The surface this nanobody covered was a stretch of beta sheet and its neighbouring loops on TsaE, a tRNA threonylcarbamoyladenosine biosynthesis protein from Gammaproteobacteria. Nothing here was measured; every structure and every effect on binding was computed.

Target sequence: MPRPAISSRRSRASGACWPRTLRAVCPRCSTVTPPAPDPAWQLAVPDESAVARLAAAFAAELRPPMVVYLVGDLGAGKTTFARAYVHALGFEGYVKSPSYGLLETYETGGQCVLHLDLYRIEDPEELEYLAIRDLYRGNSVLLVEWPDRGANYLPIPDLVLEFSETNESRFIRCTAHSEAGRGLAKAVSDAG

Starting nanobody: QVQLVESGGGLVQAGGSLRLSCAASGSISSANSMGWYRQAPGKQRELVAAIISKHLIVYADSVKGRFTLSRDNAKNTVYLQMNSLKPEDTAVYYCNVTDRYEYWGQGTQVTVSS

Computed backbone of the complex, before any changes:
Amino acid sequence: MPRPAISSRRSRASGACWPRTLRAVCPRCSTVTPPAPDPAWQLAVPDESAVARLAAAFAAELRPPMVVYLVGDLGAGKTTFARAYVHALGFEGYVKSPSYGLLETYETGGQCVLHLDLYRIEDPEELEYLAIRDLYRGNSVLLVEWPDRGANYLPIPDLVLEFSETNESRFIRCTAHSEAGRGLAKAVSDAG
Amino acid sequence: QVQLVESGGGLVQAGGSLRLSCAASGSISSANSMGWYRQAPGKQRELVAAIISKHLIVYADSVKGRFTLSRDNAKNTVYLQMNSLKPEDTAVYYCNVTDRYEYWGQGTQVTVSS
Repeated sequence: MPRPAISSRRSRASGACWPRTLRAVCPRCSTVTPPAPDPAWQLAVPDESAVARLAAAFAAELRPPMVVYLVGDLGAGKTTFARAYVHALGFEGYVKSPSYGLLETYETGGQCVLHLDLYRIEDPEELEYLAIRDLYRGNSVLLVEWPDRGANYLPIPDLVLEFSETNESRFIRCTAHSEAGRGLAKAVSDAG
Repeated sequence: QVQLVESGGGLVQAGGSLRLSCAASGSISSANSMGWYRQAPGKQRELVAAIISKHLIVYADSVKGRFTLSRDNAKNTVYLQMNSLKPEDTAVYYCNVTDRYEYWGQGTQVTVSS
């Protein structure tokens, strides 16, 4: 299990790339490159057991606060992931689909899990009524199904999980969109 | 193998507009995620705008309503239209495209004078 051992100091030069050569390929721009984390991986998930194992790996590595978008078609595994995540934190009750009420919350494992399902939302402004911004705090994990239906009323994600199916094969692609998301994505990938 | 080249940066007065372009050396029509990040001096690289899962577009709160992300698959190009620019938007802007592998551009400087 390799751990990244070397944190490089951020580059000392923040000056502009020499703009007189930016119209074509600028060979000099390559000398000022900050480190870029690896934002993405993809994993085959042939059954619900595989989805649950991935959710457990996330539960073990995730450090709140965190915004996670769950993207995919009906039946692709989004709700299975969310339920398994909540159960992996130690919640033993029934994990209810939030599709009618839009939001279910769970206090477990030192976290407040906010499970939002926007499948049935008619008007994204309804999200202001739920006061998600007030509920999202330092110990919160926001899991959002159907985030494109929330328009500009959702926080940006730290991490996106895309559930897809191609030729009877199922996959989850993980893409990070913040430093916290990158750390989580890498930790889950390293755990394996 | 995809190479990304950013263009369209420069110096502009506050309130002005710029359009950044990111030309890819190969097709981006199958890309899972594509977007723009920026890094101001002494700060971490941050997301500005991204297309996720081919059609879900997200924007950082600081740019919502001012910036518009788009792509033209025929030209293998991703665009960022930046309106109502503020001095706080000053940064090096990086194009990012993710498919099976992650690809980054070399960066283009945007400087917004007050």

Numbering is sequential along each chain, with no antibody scheme. At the start, the binder's CDR2 lay against target Y69, P147, D148, P157, V160 and H177. CDR1 hydrogen-bonded to target E162, CDR3 to target R173, and the framework reached target R133 and N152.

The first candidate was S33R+L56F. Binder S33 in CDR1 grazed target T175 and H177, while L56 in CDR2 rested against target Y69, P147 and D148. Honestly, the mutant looked like a big step backward in the prediction. It had no reliable pose, so there were no new contacts to read. Both replacements added bulk, and either might have crowded the interface.

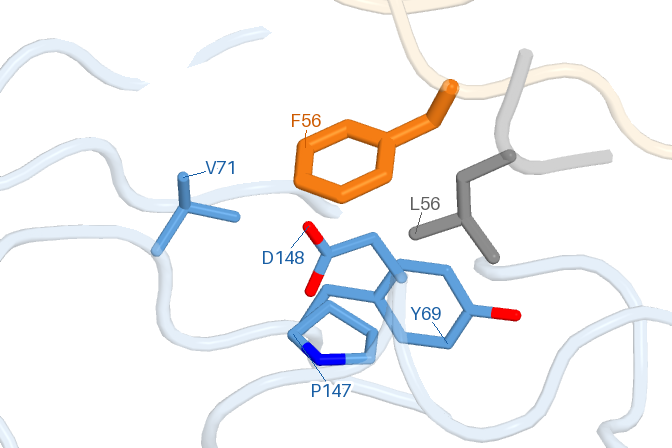
L56F, with the old side chain gray, the new one orange, and target Y69, V71, P147 and D148 blue. In every panel, a dashed line is a polar contact in that particular model; the text counts only contacts that most of the models share.

I52L+E102R changed a CDR2 isoleucine that contacted target P157, V160 and H177, and a CDR3 glutamate near the like-charged target D38. Computed against the running best, the outcome was strongly negative for binding. No dependable complex emerged. Arginine should have relieved the repulsion, but its length or leucine's different branching may have cost more.

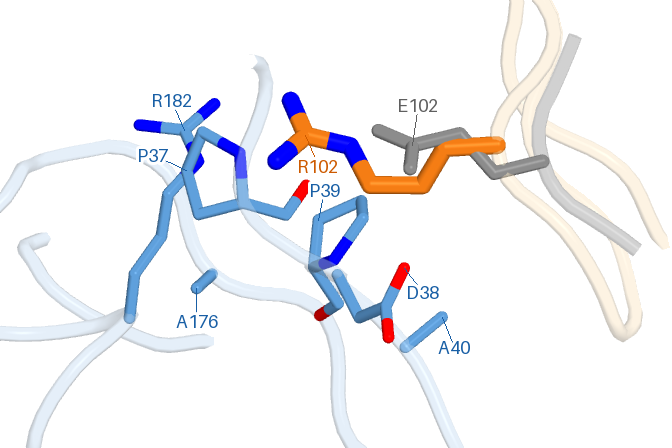
E102R beside target D38, P39 and R182.

In V58L+D99E, the CDR2 valine had brushed target Y69 and P157, and the CDR3 aspartate had made a backbone hydrogen bond to target R173. The variant showed much poorer predicted binding, and its placement was uncertain. Each replacement added just one carbon, so at least one site may have had little room to spare.

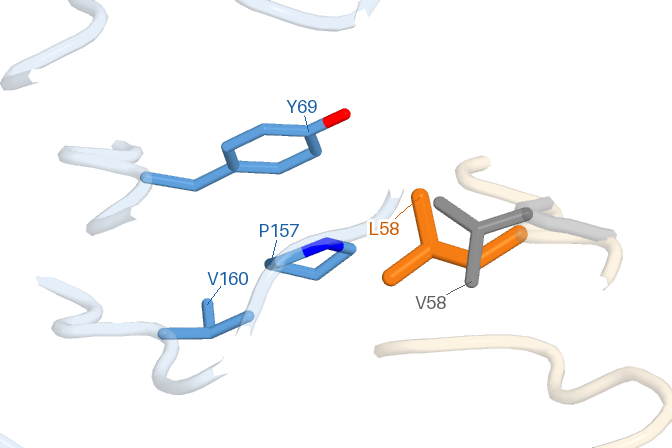
V58L near target Y69, P157 and V160.

S53N came alone, replacing a CDR2 serine in light contact with target V71 and E162. Honestly, the modelled mutant looked like a major setback. It found no convincing pose, possibly because the amide was too large for the space the hydroxyl had occupied.

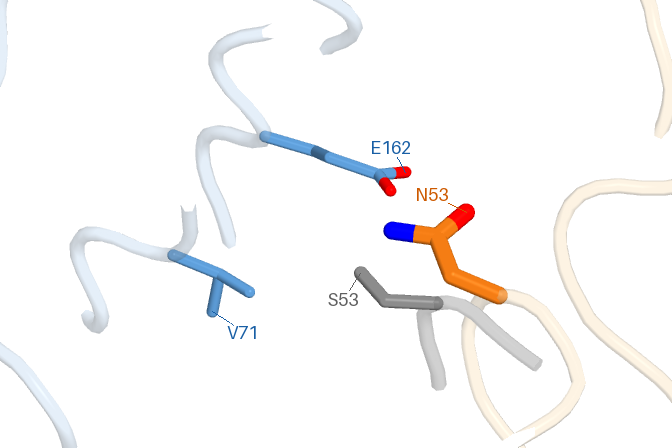
S53N with target V71 and E162.

S33N+Y59V altered the serine beside target T175 and H177, plus a CDR2 tyrosine that skimmed target I156. Set against the running best, it computed as negative for binding. Without a trustworthy pose, the contacts offered no explanation.

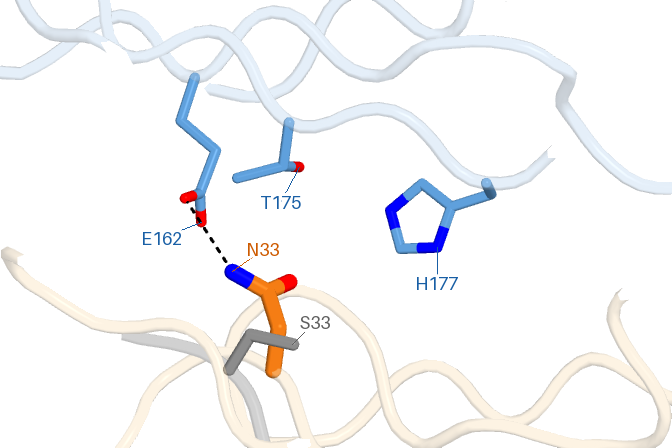
S33N near target E162, T175 and H177.

Y59E+T98E replaced that same tyrosine and a CDR3 threonine that just reached target A40. This variant showed far weaker predicted binding and could not be placed reliably. Moving carboxylates out of water and next to nonpolar side chains is costly, which may have mattered at either site.

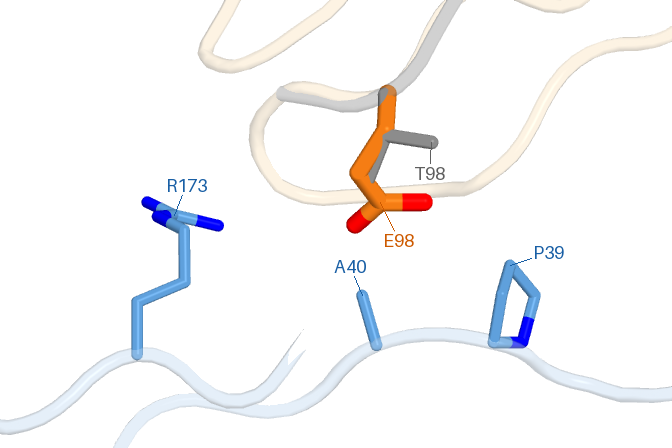
T98E beside target P39, A40 and R173.

D99G+E102L removed two CDR3 acids, one bonded through its backbone to target R173 and the other close to target D38. Honestly, the prediction looked like a long step backward, with no settled pose. Glycine can still make backbone hydrogen bonds but may have loosened the loop; the leucine could equally have been responsible.

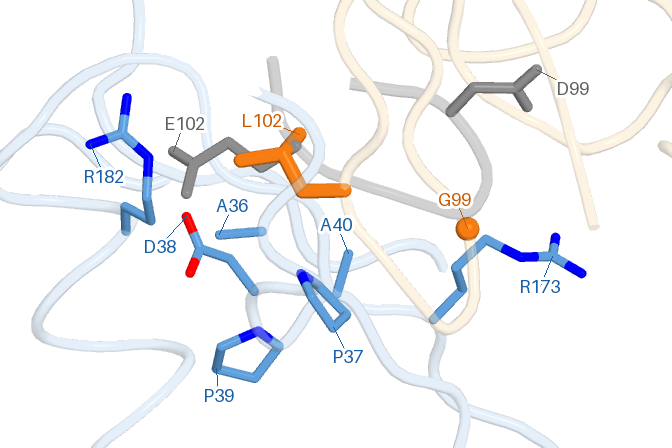
D99G+E102L with target D38, P39, R173 and R182.

L56I+I57P changed the leucine lying on target Y69, P147 and D148, and its CDR2 neighbour, which had no lasting target contact. Computed against the running best, the outcome was strongly positive for binding, and both replacements were carried forward. The pose shifted: I56 packed against target V71 and D148, binder I52 traded target V160 for Y69, and P57 still had no steady partner. Proline restricts the backbone and may have shaped the loop favorably, but its effect could not be separated from the isoleucine's.

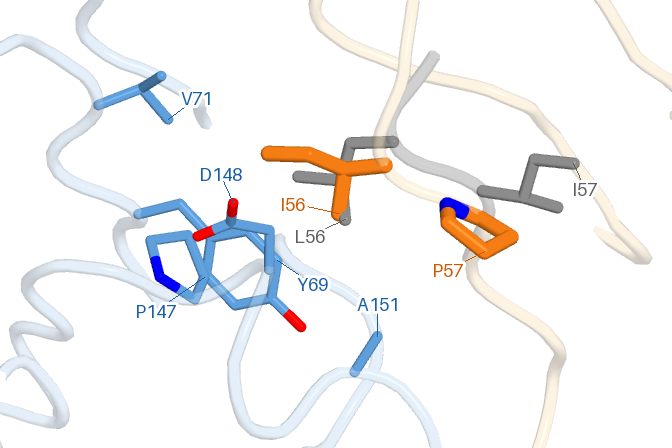
L56I+I57P near target Y69, V71, P147 and D148.

Y101R replaced a CDR3 tyrosine that had no consistent contact with the target. The variant showed better predicted binding and became the running best. The arginine made no steady contact either, though the pose moved and binder N32 stopped packing against target R173. These contacts did not explain the gain.

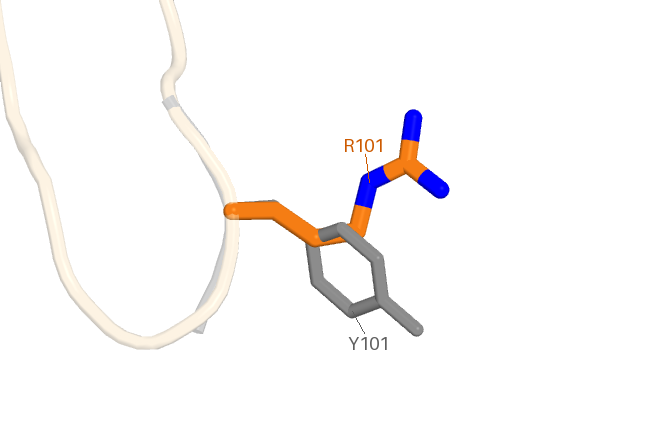
Y101R, with no target residue close enough to be drawn.

I56V+T98V involved the isoleucine against target V71 and D148, and the threonine now grazing target P39, A40, R173 and T175. Honestly, this mutant looked far worse in the model, and no credible pose came out. Trimming a methyl group from position 56 may have cost packing, although neither valine was tried alone.

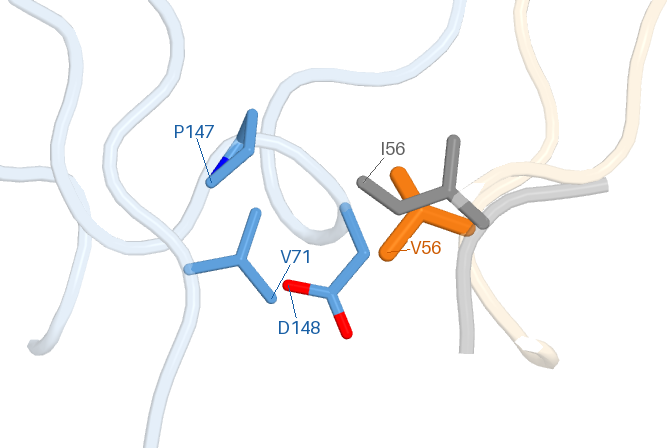
I56V beside target V71, P147 and D148.

I52V+T98I changed that lightly engaged threonine along with the isoleucine resting on target Y69, P157 and H177. The computed comparison with the running best was positive for binding, and both replacements stayed. V52 sat against target V160 and H177, I98 against target P39 and T175, and binder S53 gained packing with target V71. The smaller valine plausibly let CDR2 settle while isoleucine supplied more nonpolar surface in CDR3, though their shares were unknown.

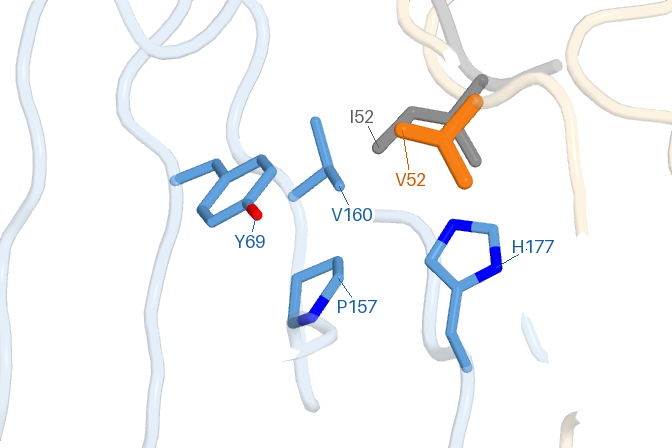
I52V with target Y69, P157, V160 and H177.

I56Q put an amide in place of the isoleucine, which by then packed only against target D148. The variant showed much poorer predicted binding and lacked a reliable pose. Despite the acidic neighbour, the site seemed to prefer a compact hydrocarbon to a flexible polar chain.

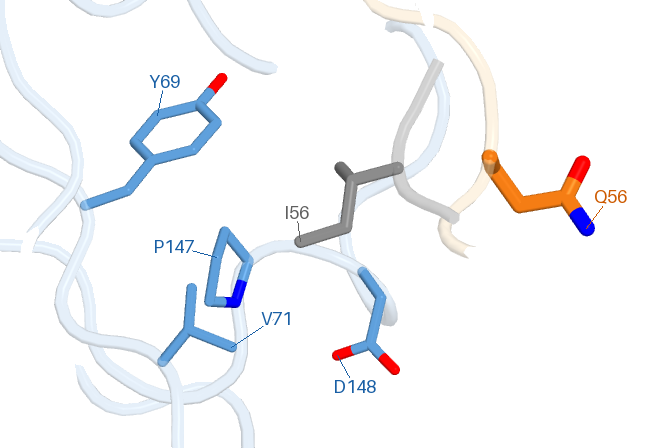
I56Q near target Y69, V71, P147 and D148.

S33L+S53A removed two serines: the first brushed target H177, while the second lay against target V71 and E162 and hydrogen-bonded to the latter. Honestly, the mutant looked like a large predicted loss. Its placement was unresolved, and either the missing hydroxyl at 53 or the bulk at 33 could have been the cause.

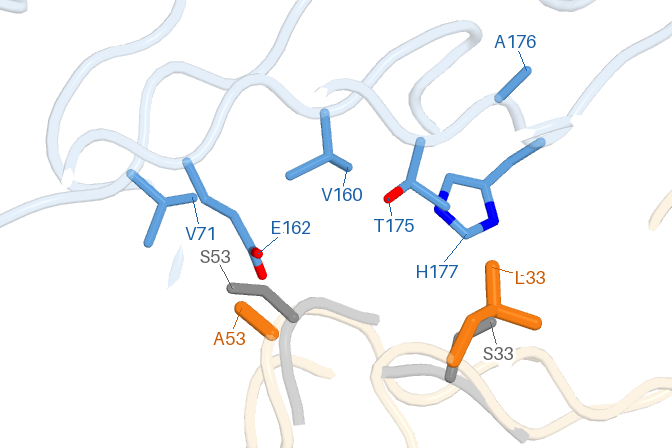
S33L+S53A with target V71, E162, T175 and H177.

S53R+E102Q changed the serine bonded to target E162, and a glutamate that now lay on target P39 and formed a salt bridge with target R182. Computed against the running best, the result was sharply negative for binding, with no convincing complex. Arginine may have been too large despite its complementary charge, and neutral glutamine could not have kept the salt bridge.

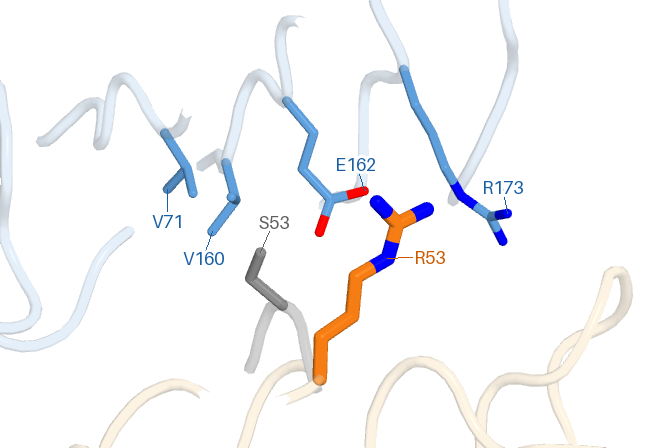
S53R beside target V71, V160, E162 and R173.

N32I replaced a CDR1 asparagine hydrogen-bonded to target E162 and T175. The variant showed essentially unchanged predicted binding and was not kept. I32 packed against target R173, while binder K54 came near that same positive residue. The new packing may have roughly offset the repulsion and the lost hydrogen bonds.

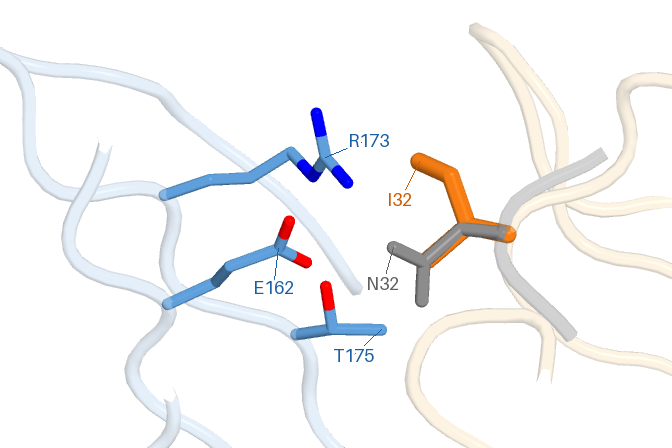
N32I near target E162, R173 and T175.

V58Y changed a valine by now nestled against target Y69, I156 and P157. Honestly, the modelled mutant looked like a big step backward. No firm pose was found. As with the earlier leucine here, the side chain may have outgrown this nonpolar patch.

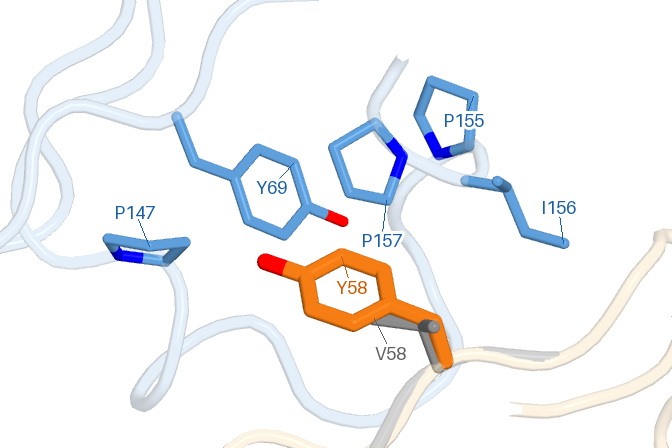
V58Y with target Y69, I156 and P157.

S53G+Y59A cut back the serine at target V71 and E162, and the tyrosine now leaning on target N152. Compared with the running best, the computed outcome was negative for binding. G53 only grazed target V71, V160 and E162, and A59 just reached target I156. Binder Y37 lost its hydrogen bond to the target H177 backbone, although binder N32 gained one to target R173 and binder I56 picked up target P147. The losses apparently outweighed those gains.

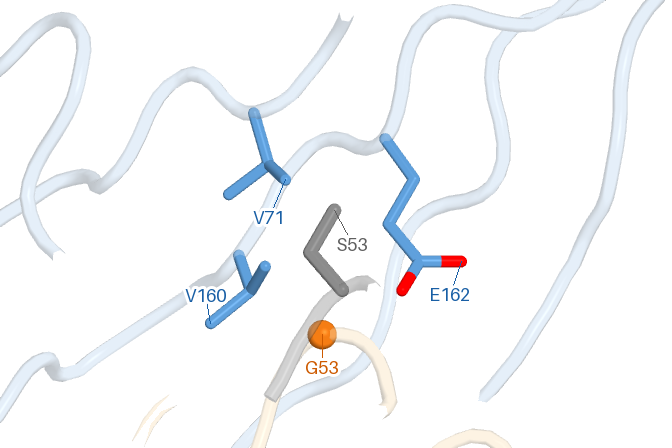
S53G beside target V71, V160 and E162.

The overall best carried I52V+L56I+I57P+T98I+Y101R. It was predicted to bind far better than the start, with a confidently modelled interface.

Final nanobody: QVQLVESGGGLVQAGGSLRLSCAASGSISSANSMGWYRQAPGKQRELVAAIVSKHIPVYADSVKGRFTLSRDNAKNTVYLQMNSLKPEDTAVYYCNVIDRREYWGQGTQVTVSS

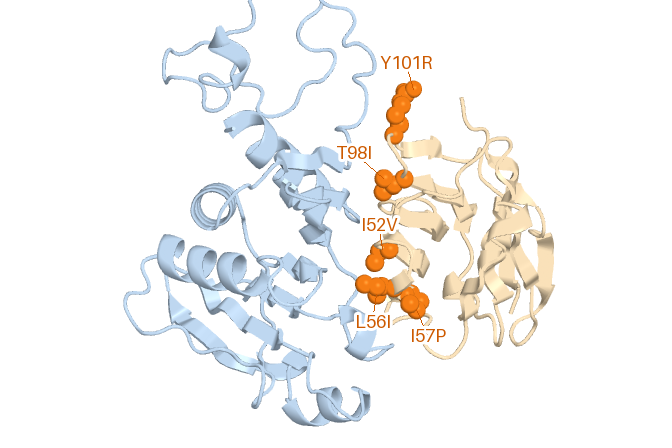
The final complex, with the target pale blue, the binder pale orange and the side chains that differ from the start as orange spheres.

For this target, the predictions favored compact, branched hydrocarbons on the binder: V52 on target V160 and H177, I56 on target D148, V58 on target Y69, I156 and P157, and I98 on target P39 and T175. Binder P57 and R101 accompanied gains without steady contacts of their own.

Among polar positions, they favored a small hydroxyl at binder 53 for target E162, and keeping binder D99 and E102 for target R173 and R182. Binder N32 bonded to target E162 and T175, though isoleucine did about as well. Binder Y37, L47, Y59 and K64 added contacts along the target loops holding N152, I156 and H177.

The predictions argued against enlarging binder 53 or 58 and against glutamine at 56. Less certainly, since these came only in pairs, they also disfavored bulk at 33, removing the hydroxyl at 53, and replacing Y59, D99 or E102.